The target is a conjectural molybdenum-pterin-binding protein from Aquificota, or possibly one domain of it. Its binding site is mostly helical, with a stretch of strand and a few loop glycines alongside.

Target sequence: MKKNEIKYKVWLEKDGEIIIGLGRDELLRKVQETGSIKKAAESIGISYKKALEYIKAMEKRTGKKLVETKRGGKERGGSSLTEEALILLNRFEKIKKDFDSLVRKLESNG

Starting nanobody (VHH): ELQLVESGGGLVQAGGSLTVSCAASGFAIEYHAVGWSRQAPGKERELVAGIINERTILYADTVKGRFTISRDNAKNTLYLQMNSLKPEDTAMYYCARIVGVQGNKVRFGYWGQGTQVTVSG

Predicted starting complex, target first:
Amino acid sequence: MKKNEIKYKVWLEKDGEIIIGLGRDELLRKVQETGSIKKAAESIGISYKKALEYIKAMEKRTGKKLVETKRGGKERGGSSLTEEALILLNRFEKIKKDFDSLVRKLESNG
Amino acid sequence: ELQLVESGGGLVQAGGSLTVSCAASGFAIEYHAVGWSRQAPGKERELVAGIINERTILYADTVKGRFTISRDNAKNTLYLQMNSLKPEDTAMYYCARIVGVQGNKVRFGYWGQGTQVTVSG
């Protein structure tokens, strides 16, 4: 039998409420990359309505604006990540990288 | 008391190389989007390079393949290695926090006083 592969999930909570992780981080990354909540939702396989719900929940739980949306009178409307969202993503990515390193270490030892 | 202090600018011949650096204090660059912009006289400030997060590094098309952005989190310092310099790279170079991102467009917030890079010849 081939050796088992270690899988994990990580997310951050505050007062029992999810702040980020479990797809919410990927949603924000896709908003950053595409400039569009709709395109970001499509790329991760959720509805636009669900994407808005995730963003609003994160904003409520952090008390910070994470995505700014601008209606473009000239088709350049779209969504951008705020500095607060960039900071949140950076912190979460560091946590995930540390877990990835641990997994690699554990798999190489066994 | 956020501070960003650029250094390492100077005069360099076309085709040459130069590294500029930015010492940050008052925040940890490891957790922030940071980058370099530049402004030539009479022109708008433009993005040169940015580290958005561990996975996303942006470069202006005009510098791709020639410039490399990097950081040393232990020293809280951001770097820009500039190779194959051209006279049109002459500008004041600013280190800054990136406070908004939409695709490959960034908005810079806080920034330092800058360091002059002059490419002759």

Residues are numbered sequentially along each chain, without an antibody scheme. All structures and changes in binding are computed, not measured.

At the start, the binder's CDR1 lies against target L86, I87, R91 and K94, while CDR2 reaches target R29, Q32, N90, E93 and K97. CDR3 makes backbone hydrogen bonds with target Q32, L81 and E83, and salt bridges with E68 and E83. Each design is made from the best so far, the incumbent, and its mutations carry forward only if it takes the incumbent's place.

## Design 1

With Y31F, T56V and R107Y, predicted affinity falls sharply. In the incumbent, binder Y31 rests against target R91 and K94, T56 grazes target Q32, and R107 pairs with target E68. Tyrosine cannot keep that salt bridge, but the variant has no reliable pose, so the cause is unclear.

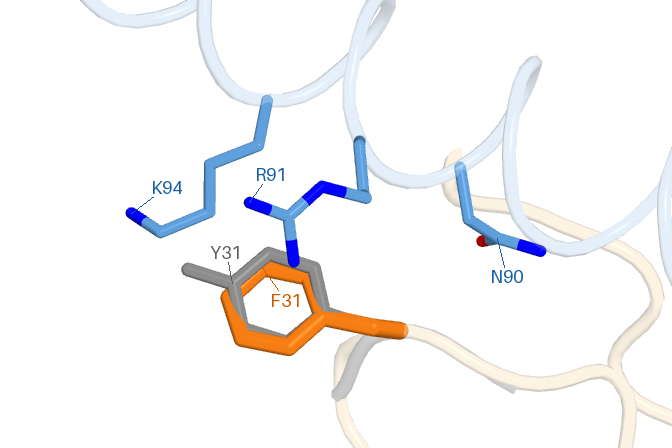
Y31F overlaid on the earlier pose, with the old side chain gray, the new one orange, and target N90, R91 and K94 blue. Throughout, dashed lines are the polar contacts of just the one model drawn; the description keeps to bonds found in a majority of the models.

## Design 2

R55H, I98Y and G103A bring a large decrease in predicted affinity. Beforehand, binder R55 forms a salt bridge with target E93, I98 makes little contact, and G103 bonds backbone to backbone with target Q32. The new complex is too uncertain to show which change matters.

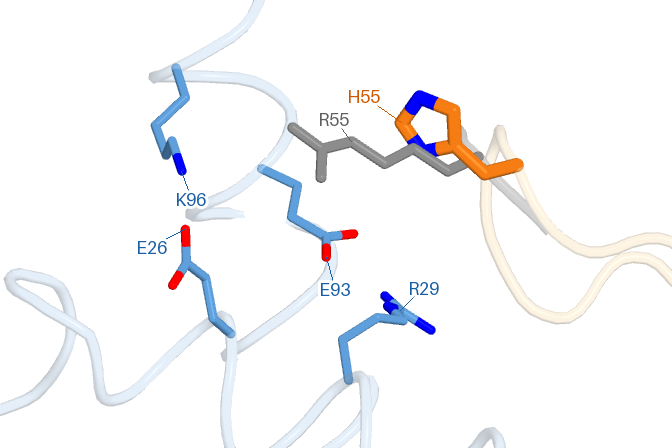
R55H near target E26, R29, E93 and K96.

## Design 3

E54Y alone makes predicted affinity rise. This CDR2 position gives up a salt bridge with target K97, and the tyrosine lies against target E93, K94 and K97. Those charged residues have hydrocarbon stems, and covering them with a ring probably outweighs an exposed ion pair. This design becomes the incumbent.

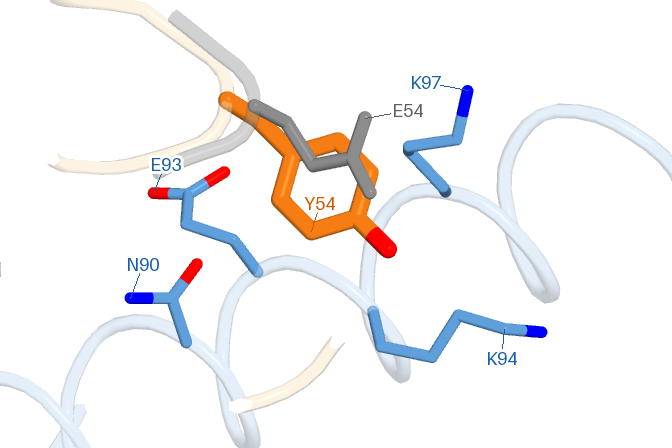
E54Y beside target N90, E93, K94 and K97.

## Design 4

Predicted affinity falls with R55L, T56I and V99A. Leucine at binder position 55 loses most of arginine's contact with target R29, and isoleucine cannot make the hydrogen bond that T56 now offers target Q32. Binder A99 keeps its backbone bond to target E83 but no longer packs there. Any of these losses could contribute.

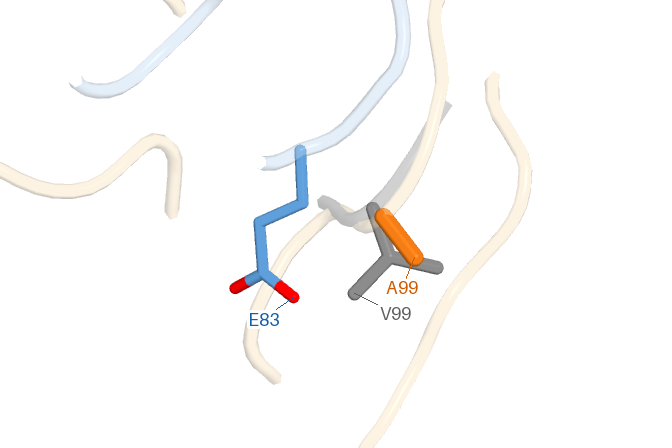
V99A next to target E83.

## Design 5

Combining Y31D, I52S and Q102G decreases predicted affinity steeply. All three binder side chains shrink. Position 31 loses its packing against target R91 and K94, position 52 its contact with target Q32 and bond to N90, and position 102 its hold on target G77 through S80. Lost coverage across all three loops is a likely explanation.

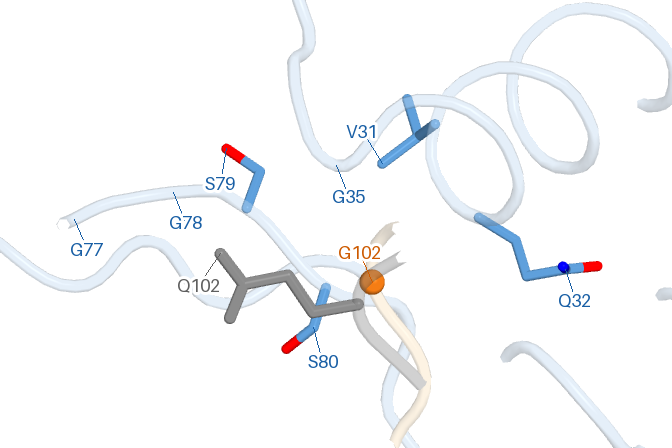
Q102G with target Q32, G35 and G77 through S80.

## Design 6

The single mutation A33F causes a large fall in predicted affinity. The incumbent's alanine, in CDR1, sits against target L86, whereas the variant cannot be placed with confidence. A space that suits a methyl group probably has no room for a ring.

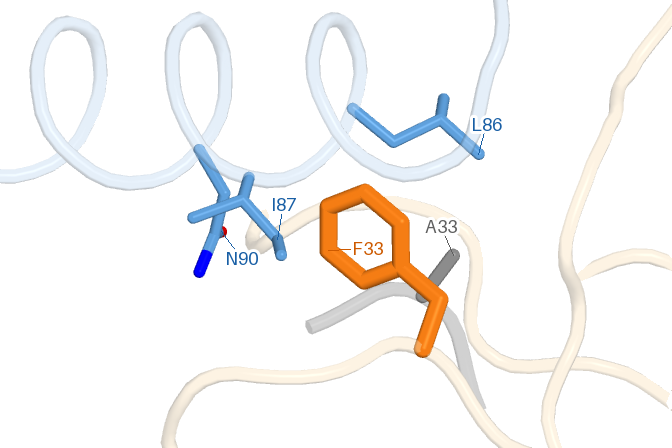
A33F beside target L86, I87 and N90.

## Design 7

After T56I, R97L and K105G, predicted affinity decreases greatly. Binder T56 loses its hydrogen bond to target Q32, and binder R97 its salt bridge with target E83; hydrocarbon side chains can supply neither. Position 105 has no stable contact before or after. Packing by binder E30, A33 and I52 also disappears, suggesting a wider disturbance.

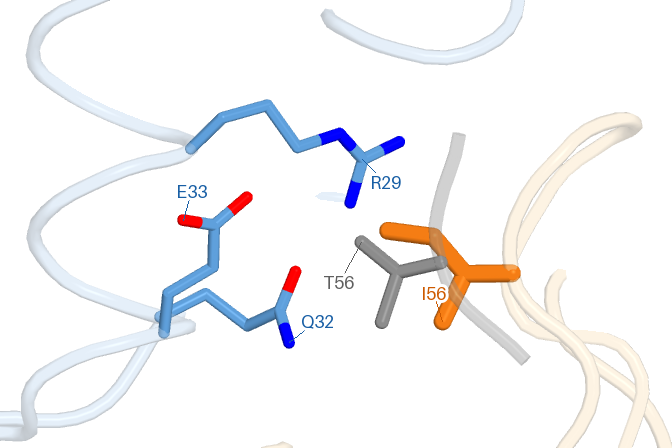
T56I near target R29, Q32 and E33.

## Design 8

H32Y, Y54E and V99A together lower predicted affinity. Either ring at binder position 32 touches target I87. Binder E54 regains its salt bridge with target K97 at the expense of tyrosine's broad contact, and A99 again loses packing against target E83. Since Y54E reverses design 3, it probably contributes.

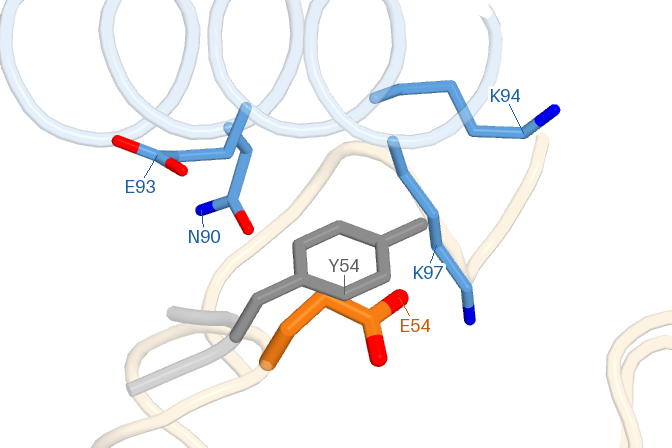
Y54E alongside target N90, E93, K94 and K97.

## Design 9

With R55N, G100Y and G103R, predicted affinity decreases. Binder Y100 gains contact with target S80, and R103 keeps the backbone bond to target Q32 while reaching T34. However, this arginine sits near the like charge of target R76, binder N55 only skims target R29, and binder E30 loses its salt bridge with target K94. These costs may outweigh the additions.

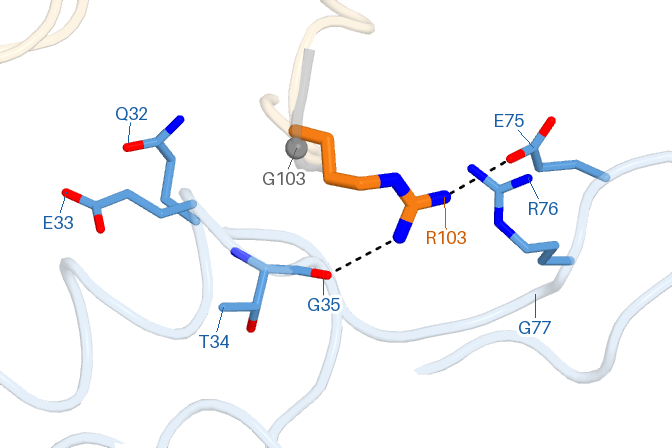
G103R among target Q32, T34 and R76.

## Design 10

Predicted affinity falls steeply with I98V, V99Y and K105N. Binder position 98 remains marginal, Y99 preserves valine's packing and backbone bond with target E83, and N105 just brushes target R76. The contacts do not explain so large a loss.

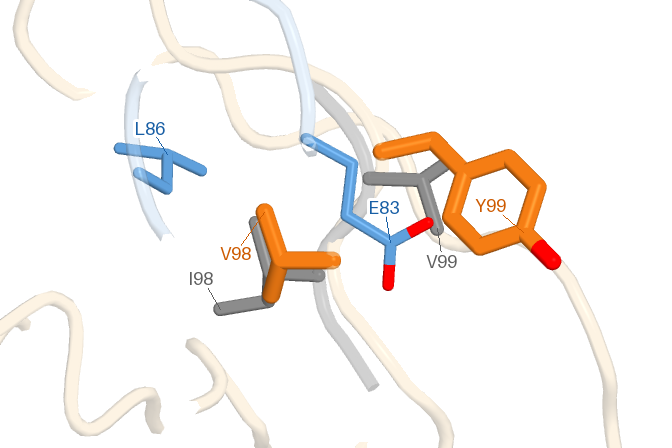
V99Y and I98V near target E83 and L86.

## Design 11

I29L, Y54E and N104D produce a decrease in predicted affinity. Binder positions 29 and 104 make no lasting target contact in either form. Binder E54 pairs with target K97 but gives up the ring's contact with target E93 and K94, again suggesting that tyrosine suits this helix better.

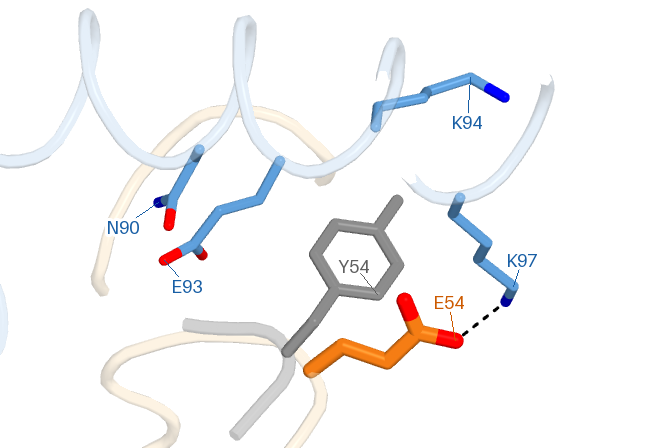
Y54E facing target E93, K94 and K97.

## Design 12

When A33I, Q102T and G103Y are combined, predicted affinity falls sharply. In the incumbent, A33 meets target L86, Q102 lies along target G77 through S80, and G103 bonds to target Q32. No dependable pose emerges for the variant. Crowding at position 33 would agree with design 6, but the effects cannot be separated.

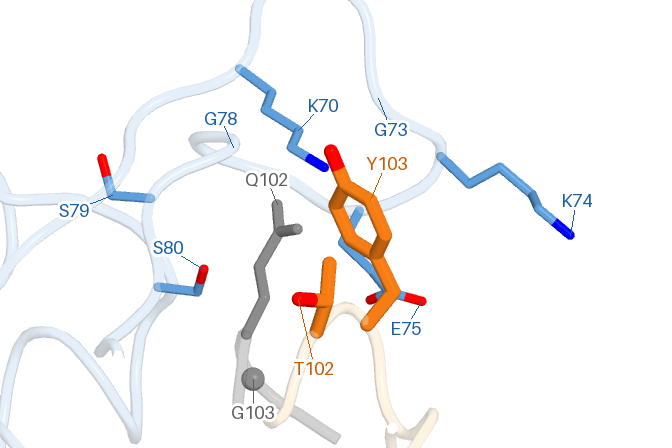
Q102T and G103Y near target K70, E75, G78, S79 and S80.

## Design 13

H32Y, T56K and V99A decrease predicted affinity. Binder Y32 retains contact with target I87, while K56 trades a hydrogen bond with target Q32 for packing. Binder A99 once more keeps only its backbone bond to target E83. V99A is a recurring suspect, though it always has company.

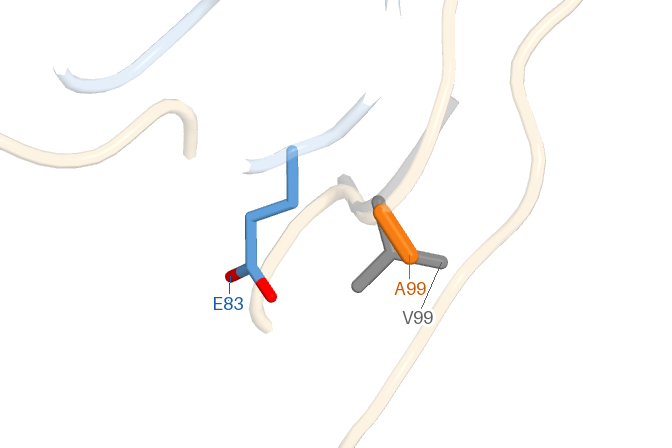
V99A beside target E83.

## Design 14

A large fall in predicted affinity follows Y31S, H32K and Y54G. These mutations remove binder rings that cover target I87, R91, E93, K94 and K97, and the variant has no trustworthy placement. Too little surface may remain to seat the nanobody on this helix.

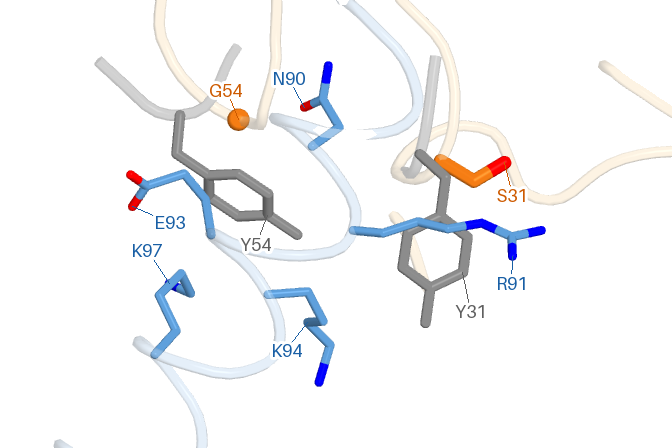
Y54G and Y31S overlaid on the earlier pose, near target R91, E93, K94 and K97.

## Design 15

With I52V, N53Y and G100Q, predicted affinity increases. Binder N53 and G100 hardly reach the target, but Y53 nestles among target R29, Q32, L86, L89 and N90 and hydrogen-bonds to Q32, while binder Q100 bonds to target E68 and S80. Tyrosine plausibly suits the mixed polar and greasy patch, and glutamine the polar strand residues.

The smaller binder V52 loses isoleucine's packing against target Q32 and bond to N90, and binder Y31 loosens from target R91 and K94. No single mutation can take the credit, and all three join Y54 in the new incumbent.

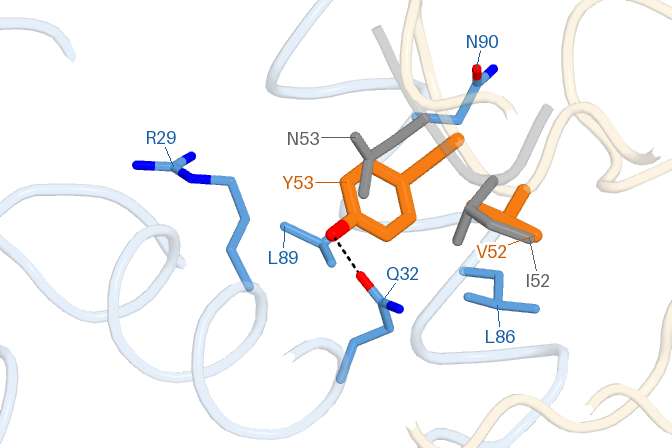
N53Y and I52V among target R29, Q32, L86, L89 and N90.

## Design 16

On its own, G103T decreases predicted affinity sharply. The binder's glycine holds target Q32 through backbone hydrogen bonds, and the variant yields no reliable pose. Threonine branches close to the backbone and may distort the loop or crowd the target. The slimmer base of arginine preserves the bonding in design 9, although that design also loses.

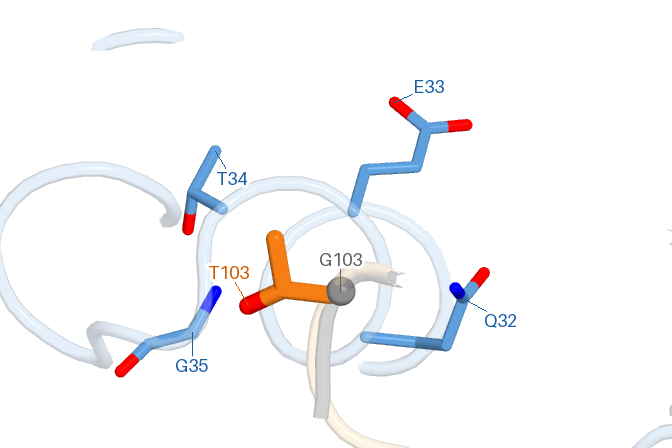
G103T overlaid on the earlier pose, beside target Q32, E33, T34 and G35.

## Design 17

Predicted affinity rises with A28E, Y31F and T56F. Binder position 28, previously without stable contact, now forms a salt bridge with target R91. Binder F31 restores the packing against target R91 and K94 that Y31 has lost, and F56 leans on target Q32, which threonine only grazes in the incumbent. Charge pairing and added coverage may both help, and all three mutations are kept. Y31F also appears in design 1, a reminder that a combination's fate does not settle each member's worth.

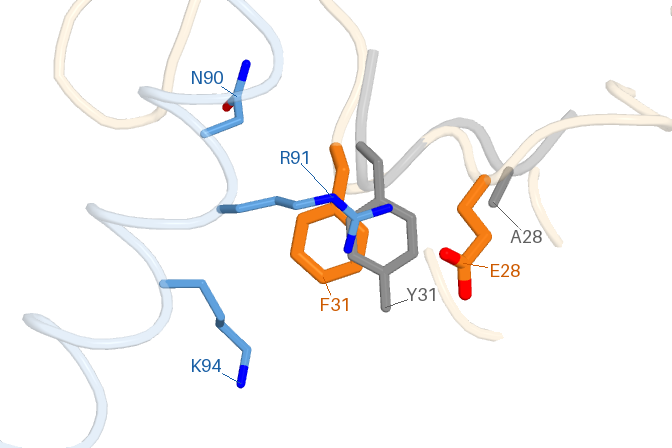
Y31F and A28E near target N90, R91 and K94.

## The resulting binder

Design 17 is the best overall, with predicted affinity far above the start. It carries A28E, Y31F, I52V, N53Y, E54Y, T56F and G100Q.

Final sequence: ELQLVESGGGLVQAGGSLTVSCAASGFEIEFHAVGWSRQAPGKERELVAGIVYYRFILYADTVKGRFTISRDNAKNTLYLQMNSLKPEDTAMYYCARIVQVQGNKVRFGYWGQGTQVTVSG

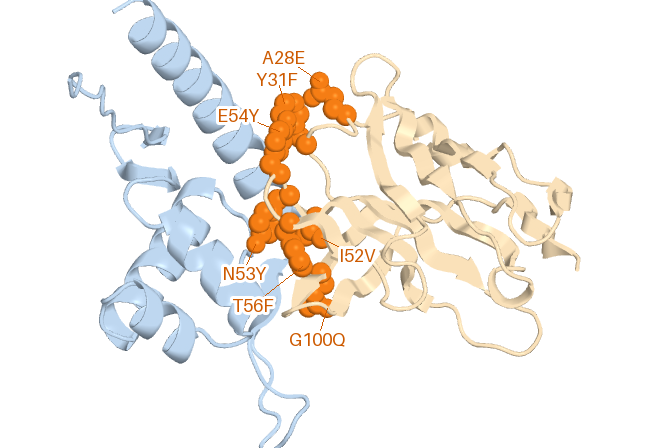
The whole final complex, with the target pale blue, the binder pale orange and side chains that differ from the start as orange spheres.

The predictions favor aromatic side chains against this target's helices. The clearest case is tyrosine at binder position 54, over target E93 and K97. With support only from combinations, they also favor binder Y53 among target R29, Q32, L86 and L89, F31 against target R91 and K94, and F56 against target Q32.

Polar partners complete the favored interface: an acid at binder position 28 for target R91, arginine at 97 for target E83, and glutamines at 100 and 102 around target S80. Binder V99, V101 and G103 anchor CDR3 through backbone bonds to target E83, L81 and Q32, respectively.

Some positions are best left small, with alanine at 33 and glycine at 103, since A33F and G103T each sharply lower predicted affinity. More tentatively, the predictions argue against replacing binder R55 or V99, and against stripping the rings from CDR1 and CDR2.